The target is a DinB-like domain-containing protein from Bacillales, though the sequence here may cover only one domain. The site is a mostly helical surface where a hydrophobic patch lies among lysines, polar side chains and acidic residues.

Target sequence: MSDSFVFQLLNKKYKKLFDLIKKCPENKREVVPEGFKNSIHWQIGHILYSTENHVIRLSDQNKVLPENYQTFFGYGTKPLDWKEVVPKWDKLIEQLKEQLVYIHDTCSDKLDTPVKENFIKANTIGELLIYNISHVSEHIGVIISMIKVLNDFKSPN

Starting design, a 67-residue minibinder: SDAALRALAAPMVVSQVEELANVYRELGEKGDPEAKRASRLLYRIVVEKLDDGEGEDPEEAAADANN

This is the structural model for those sequences.
């Protein structure tokens, strides 16, 4: 498997995600749009948290994120259930960028490296990255839909 | 030296910076701590360029080639 192709695709998805983050108005970050269970703030945190689980932890690398991120952004969580001060938007974006640097640093030229048995049923680090690219892409699609709904209910400017 | 690396990487496209970062990472794995530091900076520059909207988009590139 070509390392350059997997990282080209990873970079393309993160470039799109950063663009969406910039397009989200500040007053819409915490809004749970009609028909959704969570917010764009949650979506960013979930991408961050799930990427650590899919790539970093399953490749036996050191955990980076605070333990309590599971209670904010883990599967099945939602903003309605938040009972503590959650990590702020700017902090999550800083962590997302640092996470991408860490993935490049630890995974470049190692995509054929075997991994232990895991729920993804991936055999290599490269397969973990491909799974995670698919997961990030799915949530990018959700964020795009959220932005469209939020813009349809507000006048421009 | 961080400034020197940033000046070198500034005109590069994302894939060139990434290739350079990979070279320094291999040197760092052989025990050169300055090379390890350089690779991490270059990966950070990759992420900064992506945040700035740089990077290849093969779908747009293919569409342009068909014009």
């Amino acid at each position: 498997m070509s390392d350059s192709f997997v990282f080209q695709l990873l970079n393309k998805k993160y470039k799109k995600l950063f663009d969406l983050i910039k397009k989200c108005p500040e007053n819409k970050r915490e809004v749970v749009p009609e028909g959704f269970k969570n917010s764009i703030h949650w979506q960013i945190g979930h991408i961050l948290y799930s990427t650590e689980n899919h790539v970093i932890r399953l490749s036996d690398q050191n955990k980076v994120l605070p333990e309590n991120y599971q209670t904010f952004f883990g599967y099945g969580t939602k903003p309605l259930d938040w009972k503590e001060v959650v990590p702020k938007w700017d902090k999550l974006i800083e962590q997302l960028k640092e996470q991408l640097v860490y993935i490049h640093d630890t995974c470049s030229d190692k995509l054929d490296t075997p991994v232990k048995e895991n729920f993804i049923k991936a055999n290599t680090i490269g397969e973990l990255l491909i799974y995670n690219i698919s997961h990030v892409s799915e949530h990018i699609g959700v964020i795009i839909s959220m932005i469209k709904v939020l813009n349809d209910f507000k006048s421009p400017n | 030296s961080d400034a020197a690396l940033r000046a070198l990487a500034a005109p590069m496209v994302v894939s060139q910076v990434e290739e350079l970062a990979n070279v320094y990472r291999e040197l760092g794995e052989k025990g050169d701590p300055e090379a390890k530091r350089a690779s991490r900076l270059l990966y950070r520059i990759v992420v900064e360029k992506l945040d700035d909207g740089e990077g290849e988009d093969p779908e747009e590139a293919a569409a342009d080639a068909n014009n």

All structures and binding outcomes here are computed, not measured in experiments.

At the start, the binder's helix 3 lies across the target's Phe18, Leu100 and Val101, while helix 2 runs past target His104 toward the loop carrying Ser108 and Asp109. Each candidate is made from the working design, meaning the best one so far, and compared with it. Replacements carry forward only when the candidate does better.

The first candidate combines R44D and L50T in helix 3. Binder Arg44 grazes target Val101, and Leu50 rests against target Asn11 and Phe18. The predicted verdict is greatly reduced binding. No reliable bound arrangement emerges, so there are no new contacts to read. Threonine is shorter and more polar than leucine and probably covers the aromatic ring poorly, but this pair cannot separate that from the charge reversal at position 44.

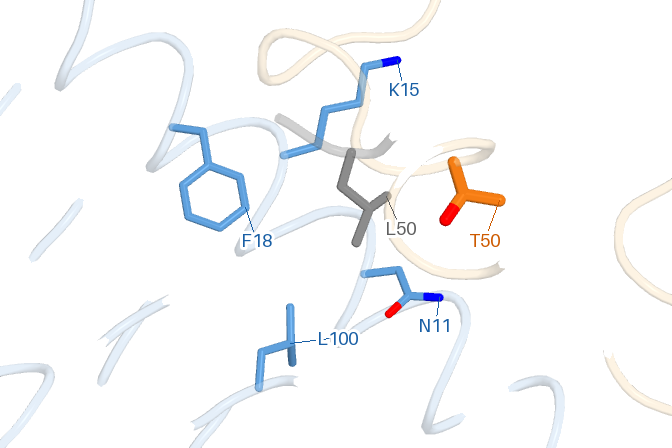
L50T laid onto the earlier design's pose, with the old side chain gray, the new one orange, and target Asn11, Lys15, Phe18 and Leu100 blue. Each close-up shows one of several predicted models, with close polar atoms joined by dashes; the text goes by what most predictions agree on, which may be fewer bonds.

Next come E18T and V47E. Binder Glu18, in helix 2, hydrogen-bonds to target Asn11 and His104, while Val47, in helix 3, nestles among target Phe18, Lys97, Leu100 and Val101. With both in place, modelled binding is far weaker than for the working design. The binder cannot be placed with confidence. Burying a carboxylate among nonpolar groups is a likely cost, although shortening binder residue 18 may contribute.

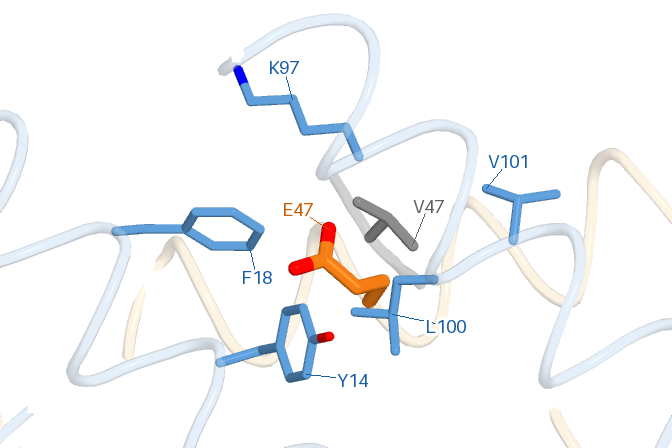
V47E laid onto the earlier design's pose, among target Tyr14, Phe18, Lys97, Leu100 and Val101.

E26R changes a helix 2 glutamate that sits close to target Asp109. Relative to the working design, predicted binding improves. The new Arg26 forms a salt bridge with that aspartate, and binder Arg44 now leans on target Val101. Turning a repulsion between like charges into an attraction is the natural explanation. E26R is carried forward.

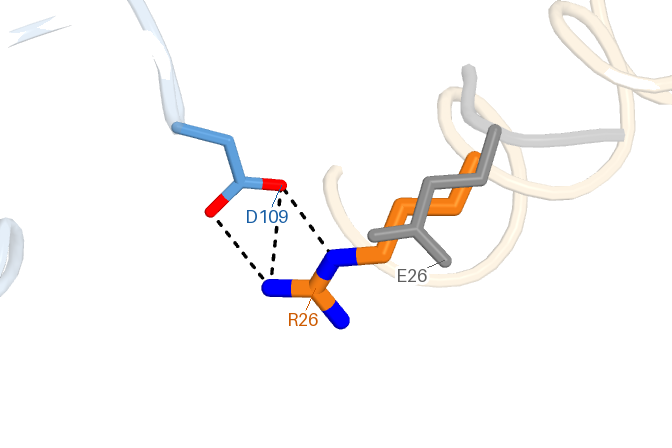
E26R beside target Asp109.

The next candidate pairs E18V with D57T. Binder Glu18 lies against target His104 as well as making its hydrogen bonds, and Asp57, in the loop after helix 3, only brushes target Lys12. The thing to know about this pair is that it strengthens the computed interaction. Val18 keeps the histidine contact without the hydrogen bonds, and Thr57 has no consistent partner in this model. Binder Tyr43 gains contact with target Val101, while Gly55 loses a backbone hydrogen bond to target Lys15. Valine may be cheaper to shield from water than glutamate, but neither replacement can take the credit alone. Both are kept.

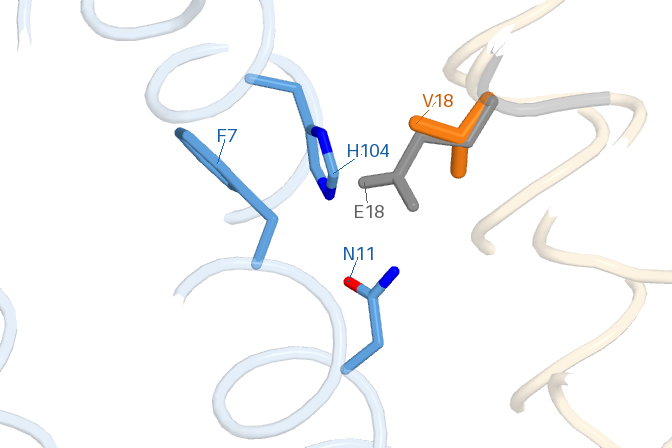
E18V with target Phe7, Asn11 and His104.

D52N and E56V alter binder Asp52, a helix 3 residue with no lasting target contact, and Glu56, a loop residue lying against target Asn11. The binder carrying them is predicted to outperform the working design. Asn52 still finds no steady partner, whereas Val56 fits against target Gln8, Asn11 and Lys12. The broader packing is a plausible reason, though the replacements are not tested separately. Both join the working design.

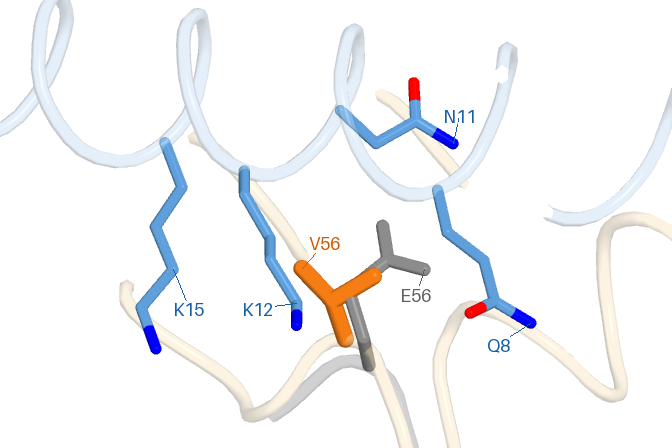
E56V with target Gln8, Asn11, Lys12 and Lys15.

D51E lengthens an acidic side chain in helix 3. Binder Asp51 contacts target Phe18 and Lys97, forms salt bridges with target Lys22 and Lys97, and has a backbone hydrogen bond to Lys22. The variant's expected affinity comes out about even with the working design. Glu51 keeps all of these except the Lys22 salt bridge, which suggests some tolerance for the length of the acid. Asp51 stays.

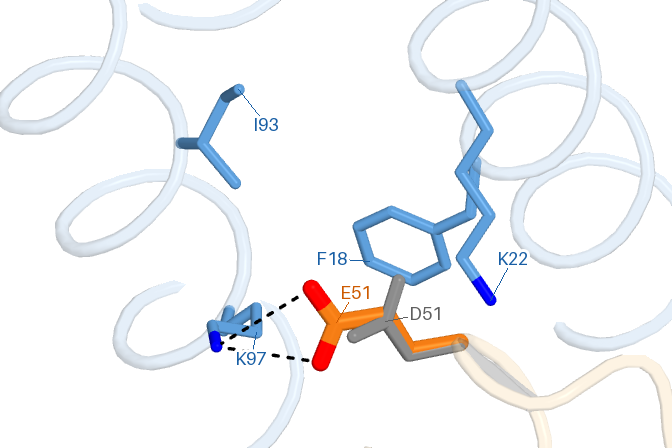
D51E with target Phe18, Lys22, Ile93 and Lys97.

L50T now appears alone, replacing a leucine that sits against target Asn11, Lys15 and Phe18. The computed verdict is sharply reduced binding. The model settles on no convincing complex, so this replacement is damaging even without R44D. Leucine probably supplies nonpolar reach that threonine lacks, and it is also the better helix former.

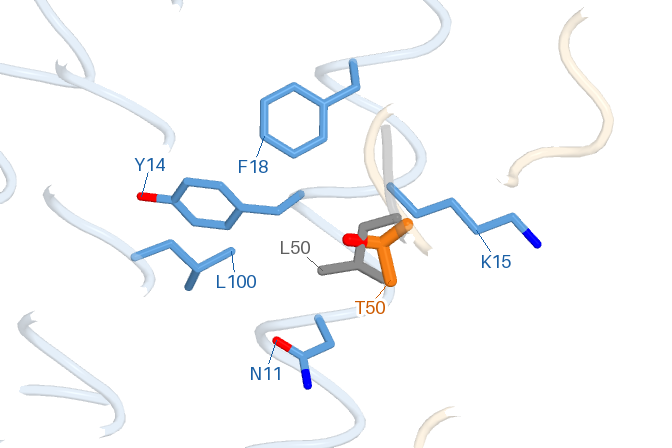
L50T laid onto the earlier design's pose, near target Asn11, Tyr14, Lys15, Phe18 and Leu100.

Y43S and E54N come together. Binder Tyr43, in helix 3, lies over target His104 and Asp105, and Glu54, in the loop, skims target Lys15. With these in place, predicted binding is far weaker. Ser43 reaches only the aspartate, and Asn54 has no stable contact. Helix 2 is affected too: Val18 leaves target His104, and Arg25 loses its contact with target Ser108 and its salt bridge to Asp109. New hydrogen bonds from binder Asn22 and Arg25 evidently do not compensate. The tyrosine ring may help seat both helices, though its role is not isolated.

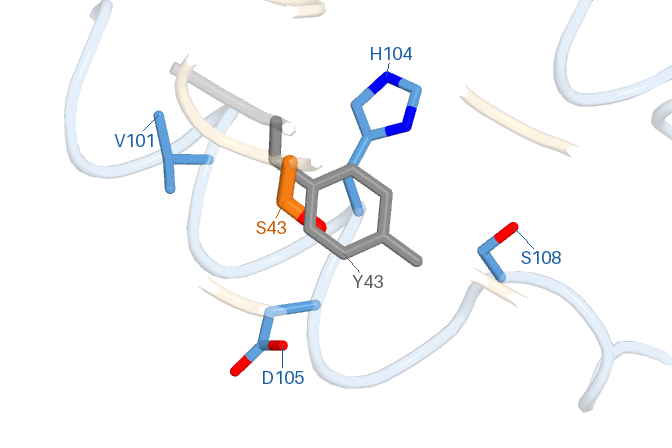
Y43S with target Val101, His104, Asp105 and Ser108.

G55P replaces a binder loop glycine in glancing contact with target Lys15. Relative to the working design, modelled binding improves. Pro55 touches that lysine just as lightly. Elsewhere, binder Asn22 gains a hydrogen bond to target Ser108, while Asp51 loses contact with target Phe18 and Asp64 loses a salt bridge to target Lys15. These contacts do not clearly explain the gain; proline may stiffen the loop in a useful shape. G55P is carried forward.

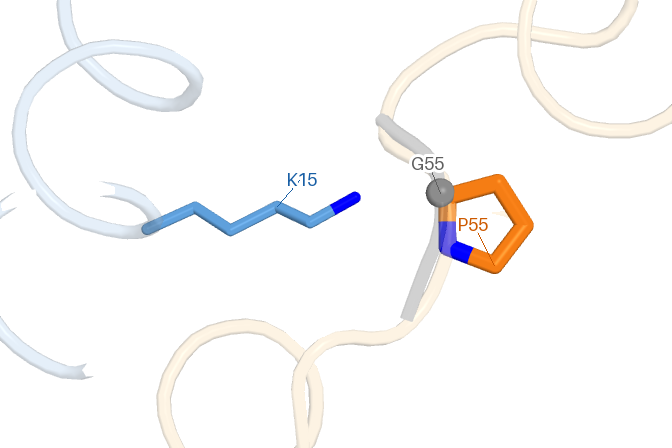
G55P beside target Lys15.

V56L enlarges the binder loop residue that meets target Gln8, Asn11 and Lys12. It leaves the predicted strength of the interaction essentially alone. Leu56 trades target Gln8 for Lys15, and binder Asp51 regains target Phe18, while contacts made by binder Val18, Asn22 and Gly53 drop away. Either aliphatic side chain seems to serve here, and Val56 stays.

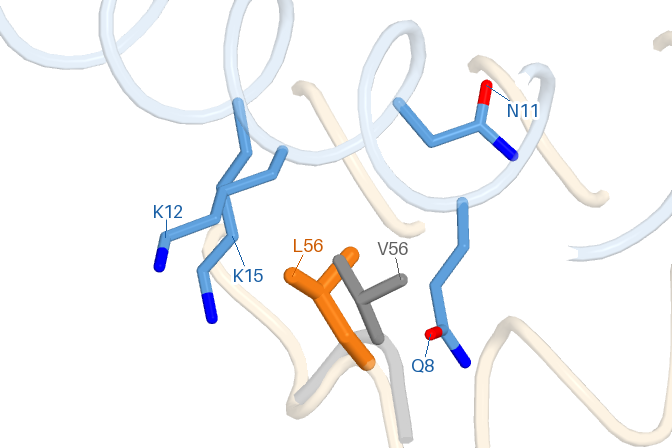
V56L with target Gln8, Asn11, Lys12 and Lys15.

V47W puts tryptophan where the helix 3 valine meets target Phe18, Lys97, Leu100 and Val101. This binder is computed to underperform the working design by a wide margin. Trp47 retains only the lysine contact. Being hydrophobic is apparently not enough: the indole is probably too big for the space that valine fills.

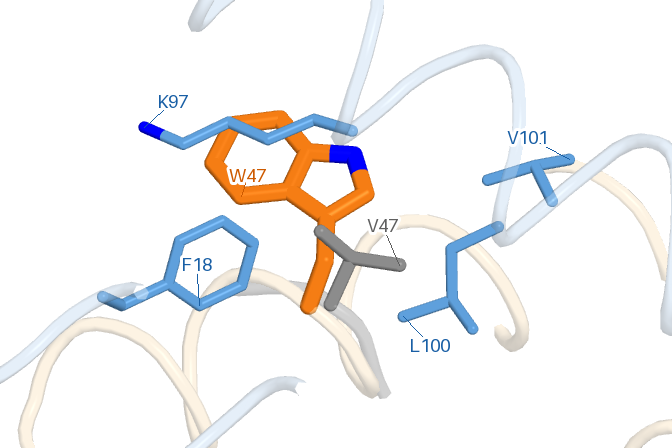
V47W with target Phe18, Lys97, Leu100 and Val101.

E60W changes a helix 4 glutamate that forms a salt bridge with target Lys15. Set against the working design, its predicted affinity comes out behind. Trp60 lies against target Leu9 and Lys12, and binder Asp64 picks up a salt bridge to that same Lys12. The added packing seems a poor trade for an acid beside these lysines.

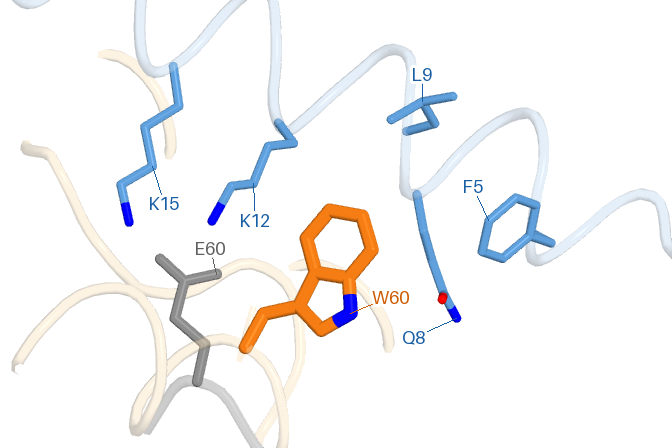
E60W with target Phe5, Gln8, Leu9, Lys12 and Lys15.

The next pair is R25Q and V47D. Binder Arg25, in helix 2, lies along target Asp105 and Ser108 and pairs with Asp109, while Val47 occupies the hydrophobic patch. The modelled verdict is greatly reduced binding. No trustworthy pose is found. Aspartate would bring charge into a nonpolar spot and glutamine cannot keep the salt bridge, so either or both could be responsible.

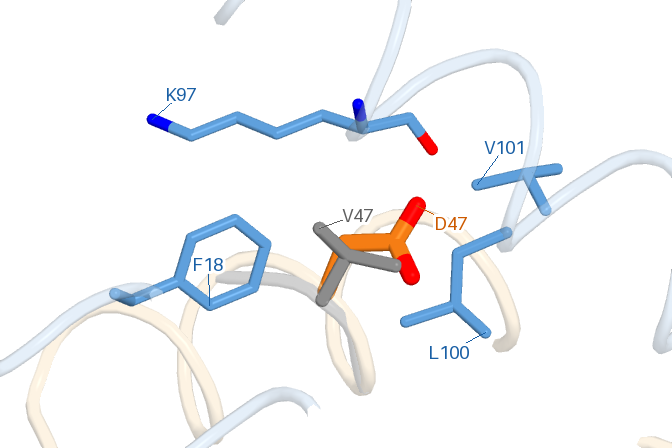
V47D laid onto the earlier design's pose, among target Phe18, Lys97, Leu100 and Val101.

V18S is combined with D51E. Binder Val18 rests on target His104, and Asp51 bridges target Lys22 and Lys97. With both in place, binding is expected to be weaker than for the working design. Ser18 hardly reaches the histidine, and Glu51 touches target Phe18 but again gives up the Lys22 salt bridge. Since D51E alone is neutral in an earlier background, lost packing at binder position 18 is the likelier cause.

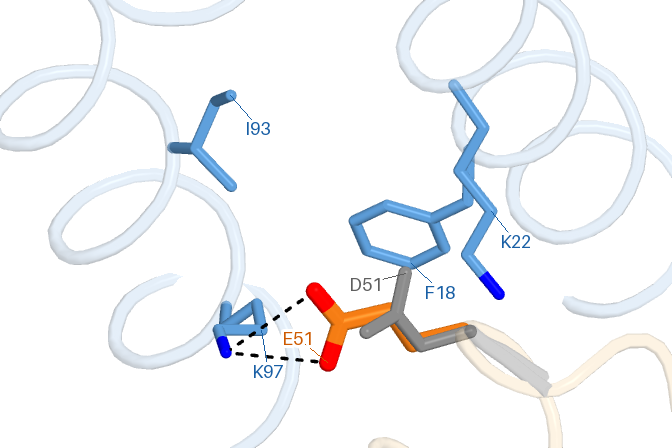
D51E, from the paired candidate, with target Phe18, Lys22, Ile93 and Lys97.

S15L replaces a helix 2 serine that sits against target Gln8. Relative to the working design, computed binding deteriorates. Leu15 touches the same glutamine and gains no other partner, so the contacts offer no clear explanation. A bulky nonpolar group may simply suit this polar edge less well.

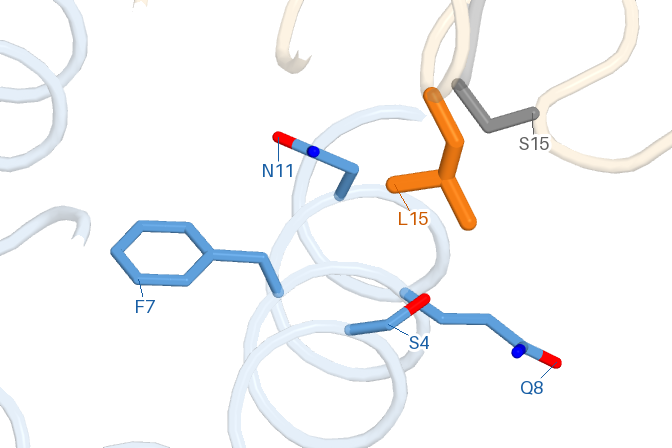
S15L with target Ser4, Phe7, Gln8 and Asn11.

V47Q places a neutral amide at the binder position surrounded by target Phe18, Lys97, Leu100 and Val101. The thing to know is that it severely weakens the predicted interaction. The binder has no dependable placement. It therefore does not take a charge to upset this position, and glutamine's length and polarity are probably enough.

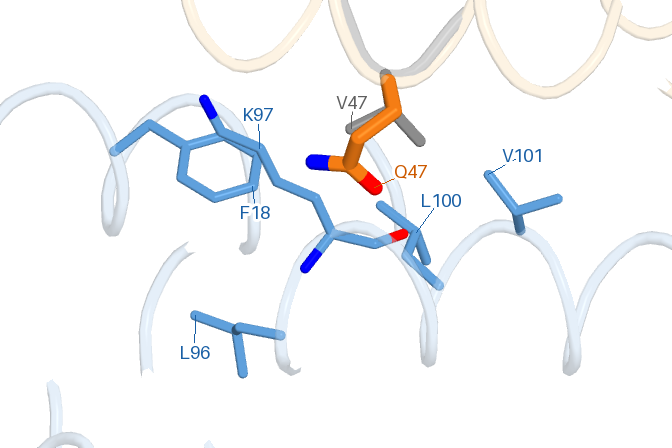
V47Q laid onto the earlier design's pose, among target Phe18, Leu96, Lys97, Leu100 and Val101.

L50D swaps in an acid for the helix 3 leucine that covers target Asn11, Lys15 and Phe18. The resulting binder is predicted to fall far short of the working design. Its bound position is uncertain. Despite the nearby lysine, aspartate likely fails much as threonine does, being too short and polar to cover the phenylalanine.

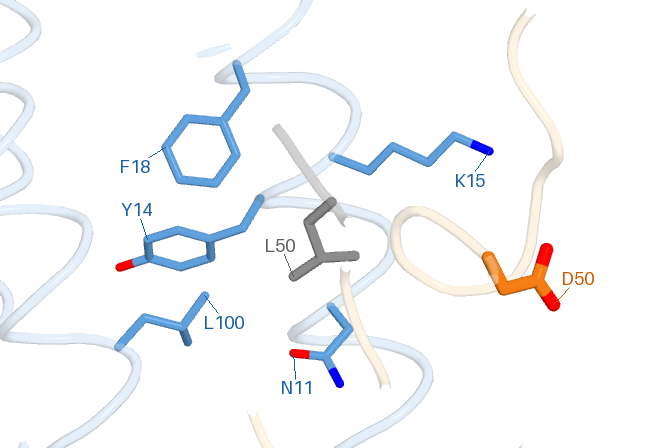
L50D laid onto the earlier design's pose, near target Asn11, Tyr14, Lys15, Phe18 and Leu100.

T57W changes a loop threonine that, in the current working design, leans on target Gln8. The variant's computed affinity comes out behind. Trp57 keeps that contact and binder Glu60 gains a salt bridge to target Lys12, but Val56 comes away from target Asn11. The large ring may disturb how its neighbour sits.

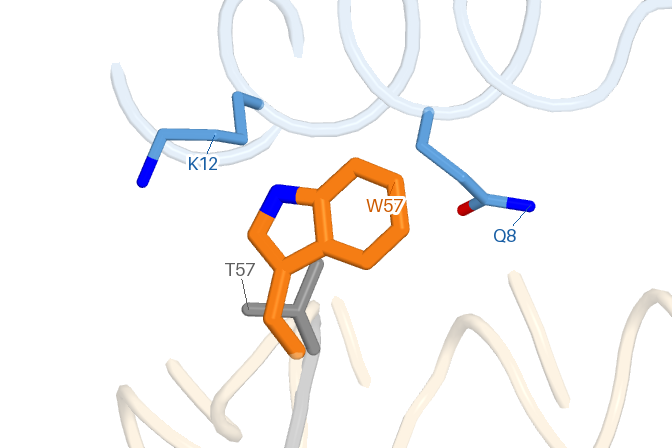
T57W with target Gln8 and Lys12.

E60D shortens the helix 4 acid paired with target Lys15. The predicted verdict is essentially unchanged binding. Asp60 pairs with target Lys12 instead. Taken with E60W, this suggests that having an acid here matters more than which lysine it reaches. Glu60 stays.

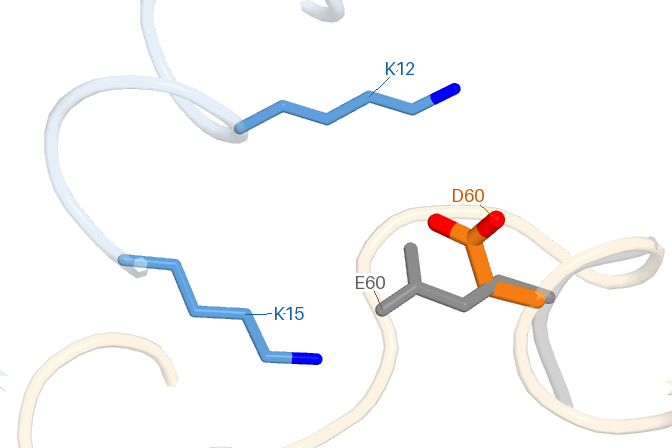
E60D with target Lys12 and Lys15.

The best design overall is the one reached with G55P, carrying E18V, E26R, D52N, G55P, E56V and D57T. It is predicted to bind far better than the start, and its interface is modelled with confidence.

Its sequence: SDAALRALAAPMVVSQVVELANVYRRLGEKGDPEAKRASRLLYRIVVEKLDNGEPVTPEEAAADANN

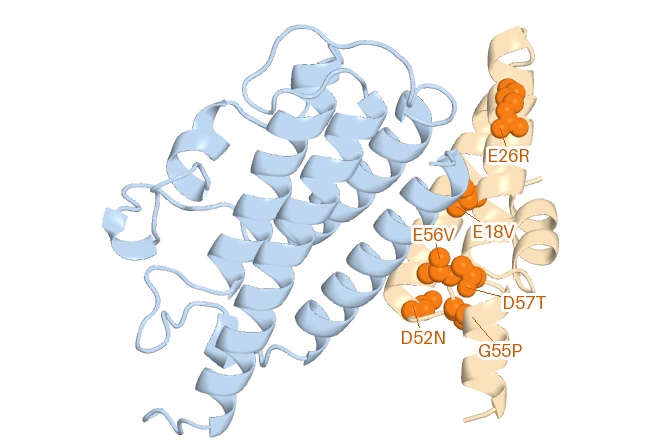
The whole final complex, with the target pale blue, the binder pale orange, and side chains that differ from the start as orange spheres.

For this target, the predictions favor above all a close aliphatic fit from binder helix 3: Val47 among target Phe18, Lys97, Leu100 and Val101, and Leu50 against target Asn11, Lys15 and Phe18. Avoid polar or charged residues at either position, and tryptophan's bulk at 47. Tyr43 over target His104 and Asp105 also looks worth keeping, as does a small nonpolar residue at binder position 18, although both conclusions rest on paired replacements.

Around that core, the models favor complementary charge: binder Arg25 and Arg26 facing target Asp109, an acid at 51 near target Lys22 and Lys97, and another at 60 near target Lys12 and Lys15. Aspartate and glutamate serve about equally at those acidic positions, while an acid at 26 is best avoided. In the binder's loop, the predictions favor proline at 55 and accept valine or leucine at 56. At binder positions 15 and 57, beside target Gln8, they prefer the small serine and threonine to the larger hydrophobic residues tried.